Engineer: Which surface of the target does the binder cover?

Analyst: Mainly a helical face with its adjoining loop and strand, on an ArnR1-like winged helix-turn-helix domain-containing protein from the Asgard group. All structures and outcomes here are computed predictions, not measurements.

Engineer: The target sequence is: MIDNGETIESLVDRLGRTKRLILIELTKGEAGYKKLSKKLRIGLDTIRSHIKTGKHSNSLNQLGLIQQEERGWSITESGEKVLEILRKNPEYSSFFFDTTSMEKEN

The starting nanobody is: EVQLQASGGGLVQAGGSLRLSCAASRSGSKIYSWGWYRQAPGKQRELVASITGTTTTNYPDSVKGRFAISRDNAENTVYLQMNSLKPEDTAVYYCNTETFIGREFWGQGTQVTVSS

The two are predicted to dock like this:
Amino acid sequence: MIDNGETIESLVDRLGRTKRLILIELTKGEAGYKKLSKKLRIGLDTIRSHIKTGKHSNSLNQLGLIQQEERGWSITESGEKVLEILRKNPEYSSFFFDTTSMEKEN
Amino acid sequence: EVQLQASGGGLVQAGGSLRLSCAASRSGSKIYSWGWYRQAPGKQRELVASITGTTTTNYPDSVKGRFAISRDNAENTVYLQMNSLKPEDTAVYYCNTETFIGREFWGQGTQVTVSS
Repeated sequence: MIDNGETIESLVDRLGRTKRLILIELTKGEAGYKKLSKKLRIGLDTIRSHIKTGKHSNSLNQLGLIQQEERGWSITESGEKVLEILRKNPEYSSFFFDTTSMEKEN
Repeated sequence: EVQLQASGGGLVQAGGSLRLSCAASRSGSKIYSWGWYRQAPGKQRELVASITGTTTTNYPDSVKGRFAISRDNAENTVYLQMNSLKPEDTAVYYCNTETFIGREFWGQGTQVTVSS
């Protein structure tokens, strides 16, 4: 829920790279922390912070962009609007088709 | 895998209206864009309408102003409103989708026949 007078575009501008990559990975299907950690090569605690608990910024769940399912997380309607913007962004559009998060092991 | 089910075709008099629907099966993959195409006997398949994201539409001149594409994300469905129909609009109409990961899926088509 982005009910504080903020546009979708402004919200997207506040999302860091990790949150954006998590959202993009979820376009490929519902996923839990372990799958996302493996796919993105990001530690489990970091994944949990960005998805649910929030530490230095609101999590994707707190922003209303994803919701919890029995076996992981799925994209909400608001999350789809963010993803539409990211799909058109030249910096991020390739990540929808790409396994770049798995191409380099560093 | 996305399965598409198109409906709403039929016989209509020239000047009339028809509304096509295309529902996508729910899958793990999210849909990025929808399109409607048509193919008349002896002719090449042609784009009739597309919608990318939530609002970006495209129409060829032959249908612009007469046809309107819209989507309903809650129902995972796209519509084609066809007004001021002409005999030249007679064709099989196909819907398709492209997912966010670039995979393309096609429906089987629905016959539209416009009588003079």

Numbering is sequential along each chain. The best design so far is the template for each step.

The binder's CDR3 has Phe100 against target Thr27, Leu83, Glu84, Arg87 and Phe96, with a backbone hydrogen bond to Arg87. Ile101 meets target Lys28 and Phe96, while Gly102 grazes Arg87 and Phe97. Evaluate p.Phe100Ile/p.Ile101Pro/p.Gly102Thr: better binder, worse, or equivalent?

Analyst: A worse binder, by prediction, with no reliable placement. Proline and the loss of glycine may restrict the loop, but the replacements can't be judged separately.

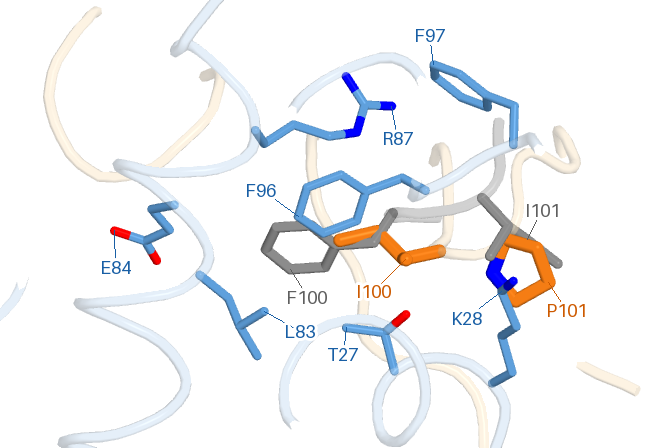
p.Phe100Ile/p.Ile101Pro overlaid on the template's pose near target Arg87 and Phe96, with old side chains gray, new ones orange and target residues blue. Each close-up shows one of several predicted models, with close polar atoms joined by dashes; the text counts only contacts that most of the models share.

Engineer: Could p.Phe100Val alone, at that same contact with target Leu83 and Phe96, boost binding?

Analyst: No, it is predicted to reduce binding, and the pose becomes uncertain. This template seems to need the ring's broad contact.

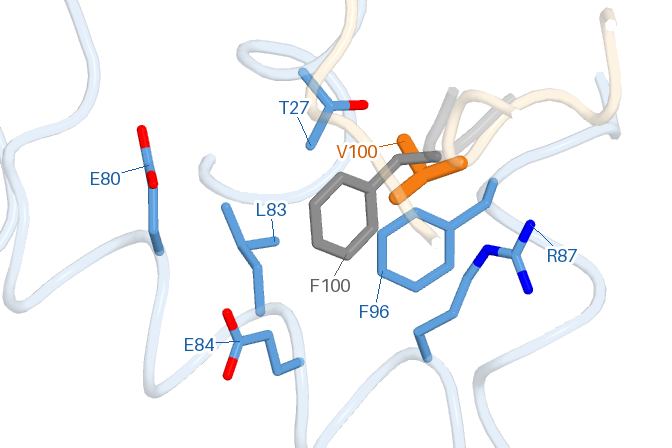
p.Phe100Val overlaid on the template's pose beside target Thr27, Leu83 and Phe96.

Engineer: Binder Gly28 in CDR1 hydrogen-bonds backbone to backbone with target Gly29, Tyr32 rests on target Arg87, and Gly53 in CDR2 brushes target Glu84. Does p.Gly28Thr/p.Tyr32Asp/p.Gly53Asn bind less or more avidly?

Analyst: Less avidly, the prediction says, with no settled pose. Aspartate could pair with arginine, but may not replace a ring's packing. Either glycine replacement could also contribute.

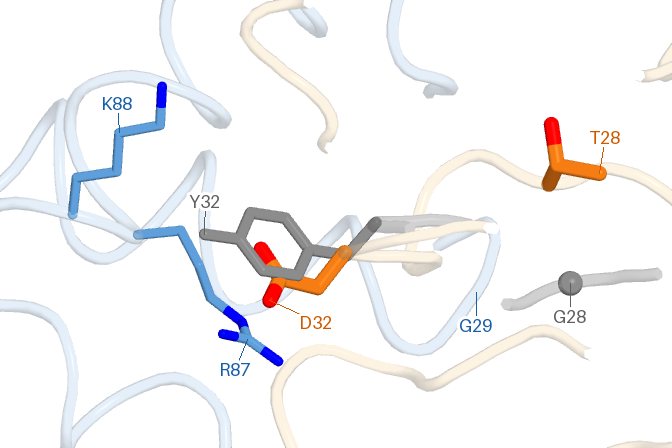
p.Gly28Thr/p.Tyr32Asp overlaid on the template's pose near target Gly29, Arg87 and Lys88.

Engineer: Take those same glycines, beside target Gly29 and Glu84. Is binding gained or reduced with p.Gly28Arg/p.Gly53Ala?

Analyst: Gained, by a large predicted margin, so this becomes the template. Binder Arg28 only skims the target, but Ala53 sits against target Glu80 and hydrogen-bonds to Glu84 through its backbone. Binder Thr52 and Thr54 add hydrogen bonds to Glu84, and Thr54 meets target Lys81, although binder Lys30 loses its salt bridge to Glu80. Better seating of CDR2 is the likely reason, but neither replacement is isolated.

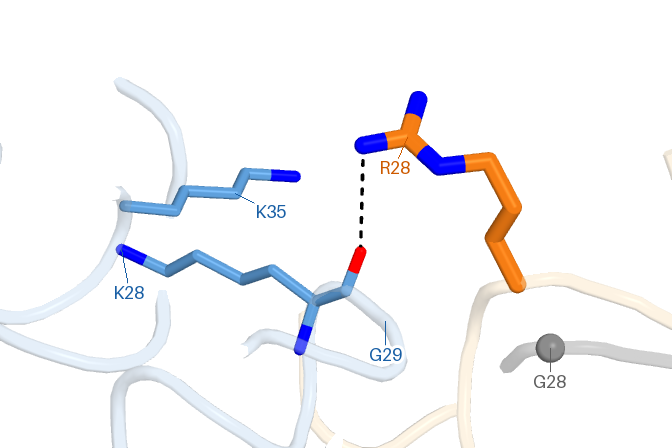
p.Gly28Arg beside target Lys28, Gly29 and Lys35.

Engineer: Binder Arg28 now skims target Thr27, Lys28 and Gly29. Phe100 lies against target Thr27, Glu80, Leu83, Arg87 and Phe96, and Gly102 grazes Arg87 and Phe97. How do you rate p.Arg28Lys/p.Phe100Met/p.Gly102Leu?

Analyst: A far worse binder in the prediction, without a dependable pose. Lysine preserves the charge, so I suspect the flexible methionine or the added bulk at 102.

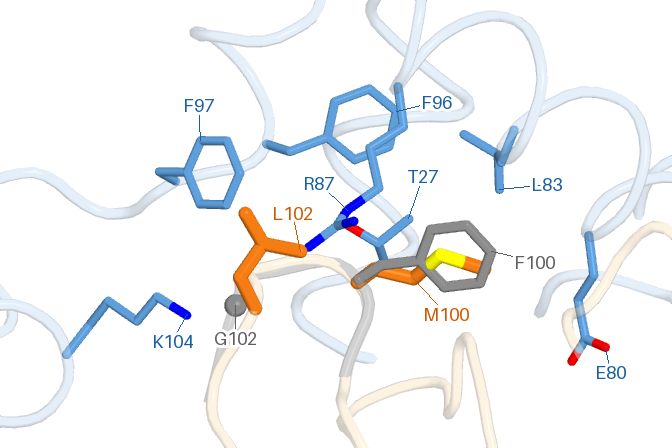
p.Phe100Met/p.Gly102Leu overlaid on the template's pose near target Arg87, Phe96 and Phe97.

Engineer: Binder Arg103 lightly contacts target Glu103, with Arg28 and Phe100 placed as before. Could p.Arg28Lys/p.Phe100Trp/p.Arg103Tyr boost binding?

Analyst: No, predicted binding falls sharply, and the placement is unreliable. Tryptophan may be too large for this spot, though the lost charge at 103 or the lysine could matter too.

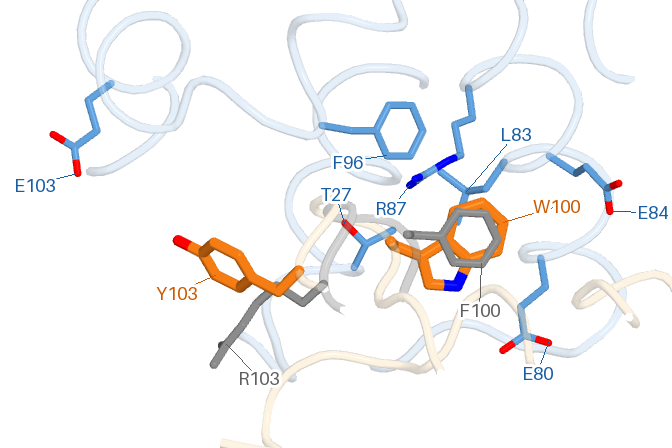
p.Phe100Trp/p.Arg103Tyr near target Leu83, Phe96 and Glu103.

Engineer: Target Arg87 forms a salt bridge with binder Glu98, brushes Thr99 and supports Phe100. Would p.Glu98Asp/p.Thr99Ala/p.Phe100Ala bind less or more avidly?

Analyst: Much less avidly, as modelled, with no clear pose. Every side chain shrinks, so the acid may fall short of Arg87 while alanine leaves the hydrophobic surface uncovered.

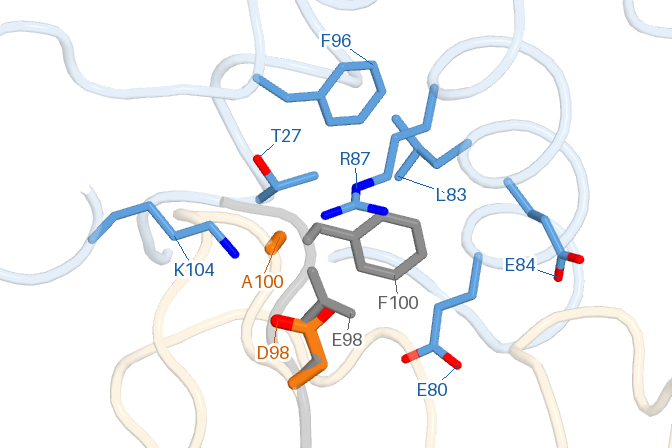
p.Glu98Asp/p.Phe100Ala overlaid on the template's pose near target Leu83, Arg87 and Phe96.

Engineer: Binder Phe100 and Ile101 both contact target Phe96, and Ile101 also meets Lys28. Is binding gained or reduced with p.Phe100Val/p.Ile101Leu?

Analyst: Reduced, in the prediction, and the binder adopts a different pose. Val100 hydrogen-bonds backbone to backbone with target Tyr33 and leans on Lys34. Leu101 meets target Arg71 and Asn106, with a backbone hydrogen bond to Trp73. The altered loop apparently fits the original site less well.

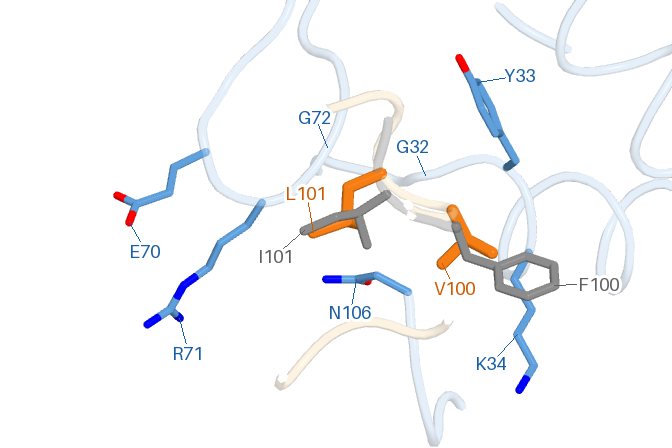
p.Phe100Val/p.Ile101Leu near target Tyr33, Lys34 and Arg71, with the old binder overlaid on the new pose.

Engineer: Binder Lys30 lies against target Ile75 and shares a backbone hydrogen bond with Thr27. Evaluate p.Lys30Val: better, worse, or equivalent?

Analyst: A better predicted binder, and the new template. Val30 nestles against target Thr27 and Glu80, and binder Phe100 regains contact with Glu84. With the lysine's salt bridge already gone, a compact nonpolar side chain probably fits better than a long charged one.

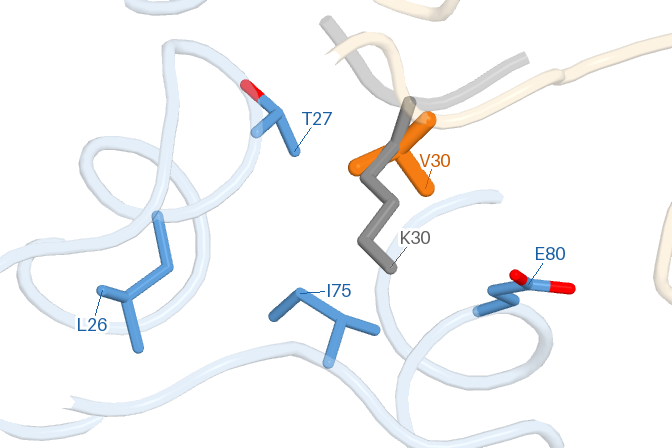
p.Lys30Val among target Leu26, Thr27, Ile75 and Glu80.

Engineer: Binder Thr52 touches and hydrogen-bonds to target Glu84, while Ile101 now only skims Thr27, Lys28, Phe96 and Phe97. Could p.Thr52Ile/p.Ile101Arg boost binding?

Analyst: No, a large loss is predicted, with no trustworthy pose. Isoleucine has no hydroxyl for Glu84, and arginine brings positive charge near target Lys28. Either could be responsible.

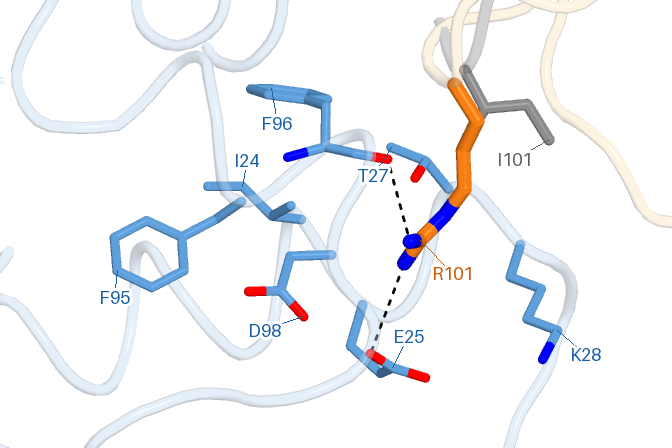
p.Ile101Arg near target Thr27, Lys28 and Phe96.

Engineer: Binder Trp34 in CDR1 has no steady target contact. Phe100 spans target Thr27, Glu80, Leu83, Glu84, Arg87 and Phe96, and Ile101 skims Phe96 and its neighbors. Does p.Trp34Met/p.Phe100Val/p.Ile101Leu bind less or more avidly?

Analyst: Far less avidly, by prediction. Met34 makes no steady contact either. Val100 keeps target Thr27, Phe96 and the backbone bond to Arg87, but loses Glu80, Leu83 and Glu84. Leu101 settles on target Phe96, and binder Ala53 gains Lys81. The smaller footprint at 100 may contribute, but the contacts don't establish the cause.

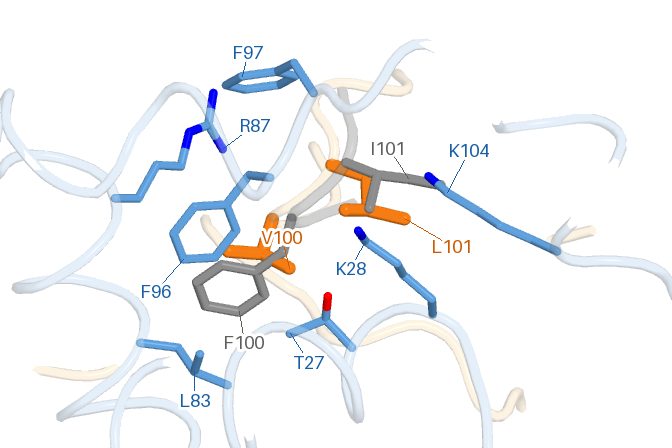
p.Phe100Val/p.Ile101Leu near target Thr27, Arg87 and Phe96.

Engineer: With binder Phe100 covering that same stretch from target Thr27 to Phe96, is binding gained or reduced by p.Phe100Val alone on this template?

Analyst: Greatly reduced, the prediction says, and the pose is unresolved. As in the starting design, removing the ring with no other change seems to leave too little support.

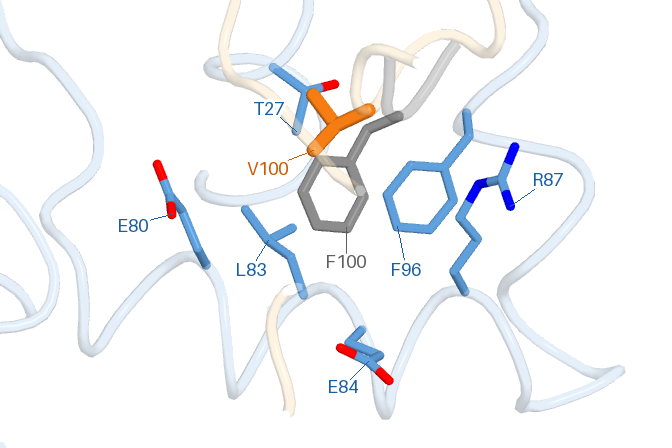
p.Phe100Val overlaid on the template's pose near target Leu83, Arg87 and Phe96.

Engineer: Binder Glu104 in CDR3, like Trp34, has no steady target contact, and Phe100 still holds its broad patch. Evaluate p.Trp34Met/p.Phe100Val/p.Glu104Tyr.

Analyst: A better binder, as modelled, and all three replacements enter the template. Val100 touches target Thr27 and Phe96 and keeps the backbone bond to Arg87. Binder Ala53 gains target Lys81, while Val30 loses Glu80. Neither Met34 nor Tyr104 steadily contacts the target, so the contacts don't explain the gain. Since valine alone fares poorly, these two may help indirectly, perhaps by shaping CDR3.

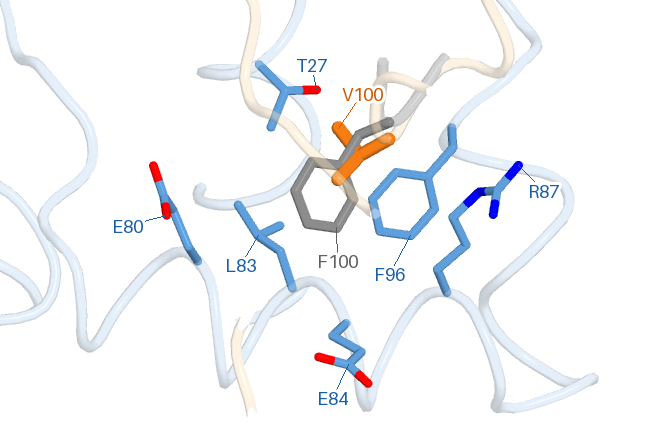
p.Phe100Val beside target Thr27, Arg87 and Phe96.

Engineer: Binder Arg28 now grazes target Gly29 and Glu30, and Thr52 still hydrogen-bonds to Glu84. Could p.Arg28His/p.Thr52Pro boost binding?

Analyst: No, predicted binding drops steeply, with no convincing placement. Proline removes the hydroxyl and may distort CDR2, although histidine's share is unknown.

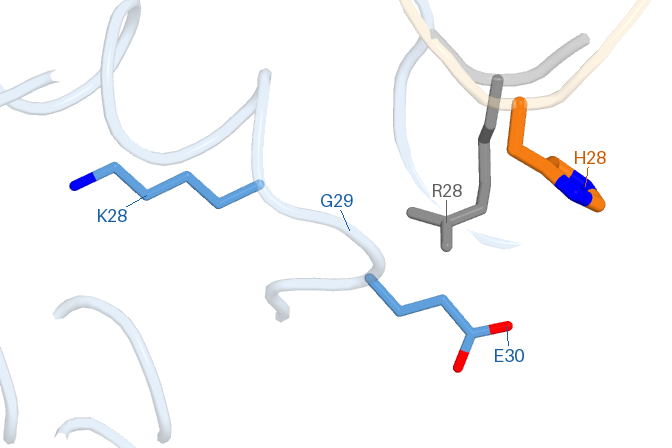
p.Arg28His overlaid on the template's pose near target Lys28, Gly29 and Glu30.

Engineer: Binder Thr54 rests on target Lys81 and Glu84, bonding to Glu84 through backbone and side chain. Arg28 grazes Gly29 and Glu30, and Ile101 skims Thr27, Lys28, Phe96 and Phe97. Would p.Arg28Gly/p.Thr54Gly/p.Ile101Ser bind less or more avidly?

Analyst: Much less avidly in the prediction, and the pose is doubtful. Glycine at 54 gives up both packing and a hydroxyl, a plausible cause, though the other replacements also remove bulk.

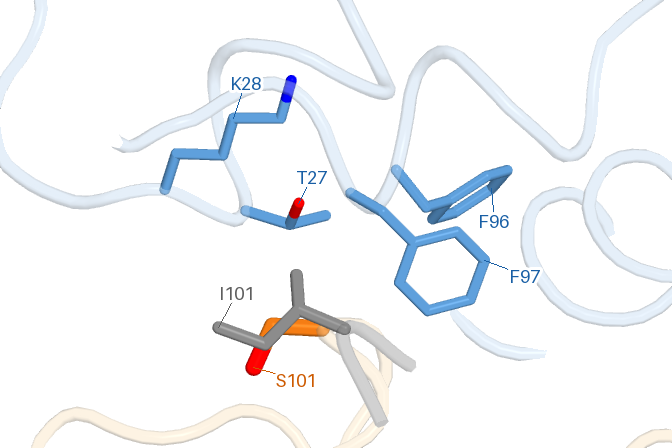
p.Ile101Ser overlaid on the template's pose near target Lys28, Phe96 and Phe97.

Engineer: From those same contacts, binder Thr54 on target Glu84 and Ile101 near Phe96, is binding gained or reduced with p.Thr54Asp/p.Ile101Leu?

Analyst: Heavily reduced, as computed, with no firm pose. Aspartate would put negative charge beside target Glu84. Leucine isn't cleared, though, since every variant carrying it at 101 ranks below its template.

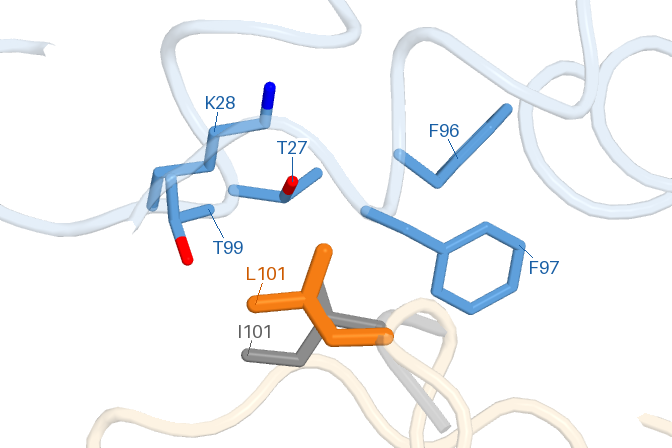
p.Ile101Leu overlaid on the template's pose near target Lys28, Phe96 and Phe97.

Engineer: Evaluate p.Arg28Gly/p.Thr54Gly, with binder Arg28 beside target Gly29 and Glu30, and Thr54 on Lys81 and Glu84.

Analyst: A far worse predicted binder, again without a reliable pose. A large loss therefore occurs even with Ile101 intact. Thr54's richer contacts make it the likelier cause, but Arg28 is not separated from it.

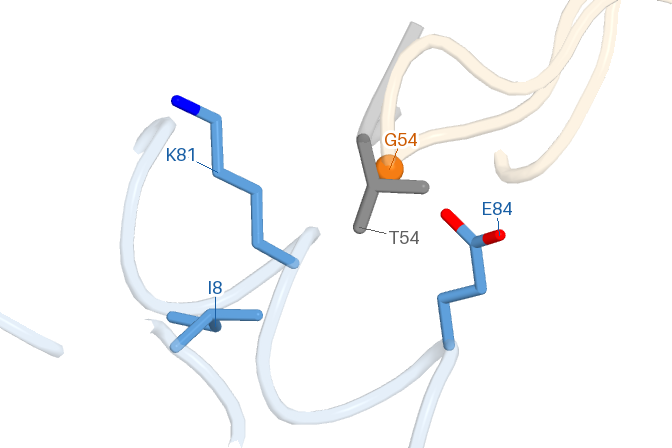
p.Thr54Gly overlaid on the template's pose near target Lys81 and Glu84.

Engineer: Which design is best overall?

Analyst: The one carrying p.Gly28Arg/p.Lys30Val/p.Trp34Met/p.Gly53Ala/p.Phe100Val/p.Glu104Tyr. It is predicted to bind far better than the start, with a confidently modelled interface.

Its sequence is: EVQLQASGGGLVQAGGSLRLSCAASRSRSVIYSMGWYRQAPGKQRELVASITATTTTNYPDSVKGRFAISRDNAENTVYLQMNSLKPEDTAVYYCNTETVIGRYFWGQGTQVTVSS

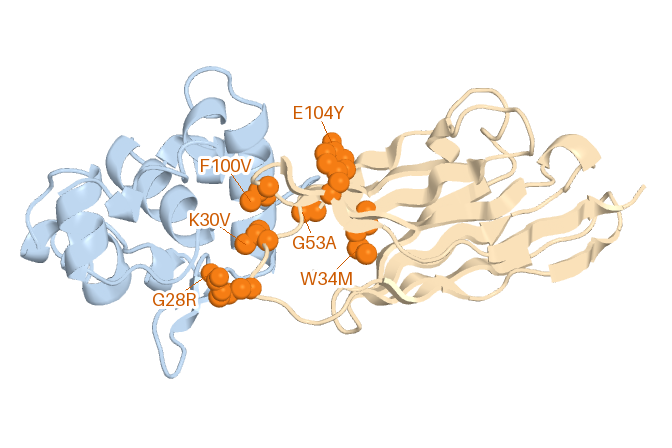
The final complex, with the target pale blue, the binder pale orange and side chains that differ from the start as orange spheres.

Engineer: What does this target want from a binder?

Analyst: The predictions favor small CDR2 residues around target Glu84: hydroxyl-bearing Thr52 and Thr54, with Ala53 against Glu80 and Lys81. Target Arg87 takes a salt bridge from binder Glu98, packing from Tyr32's ring and a backbone hydrogen bond from position 100. In the binder's framework, Arg71 pairs with target Glu80 and Asn73 hydrogen-bonds to Glu77, though neither is varied here.

They also favor compact, nonpolar Val30 against target Thr27 and Ile75, and a hydrophobic side chain at 100 against Thr27 and Phe96. That means phenylalanine, or valine when Met34 and Tyr104 accompany it.

They disfavor shrinking Phe100 alone, and variants that remove the CDR2 hydroxyls, put an acid beside target Glu84, or replace binder Arg28 or Ile101. Those latter warnings come from combined replacements, so each is less certain individually.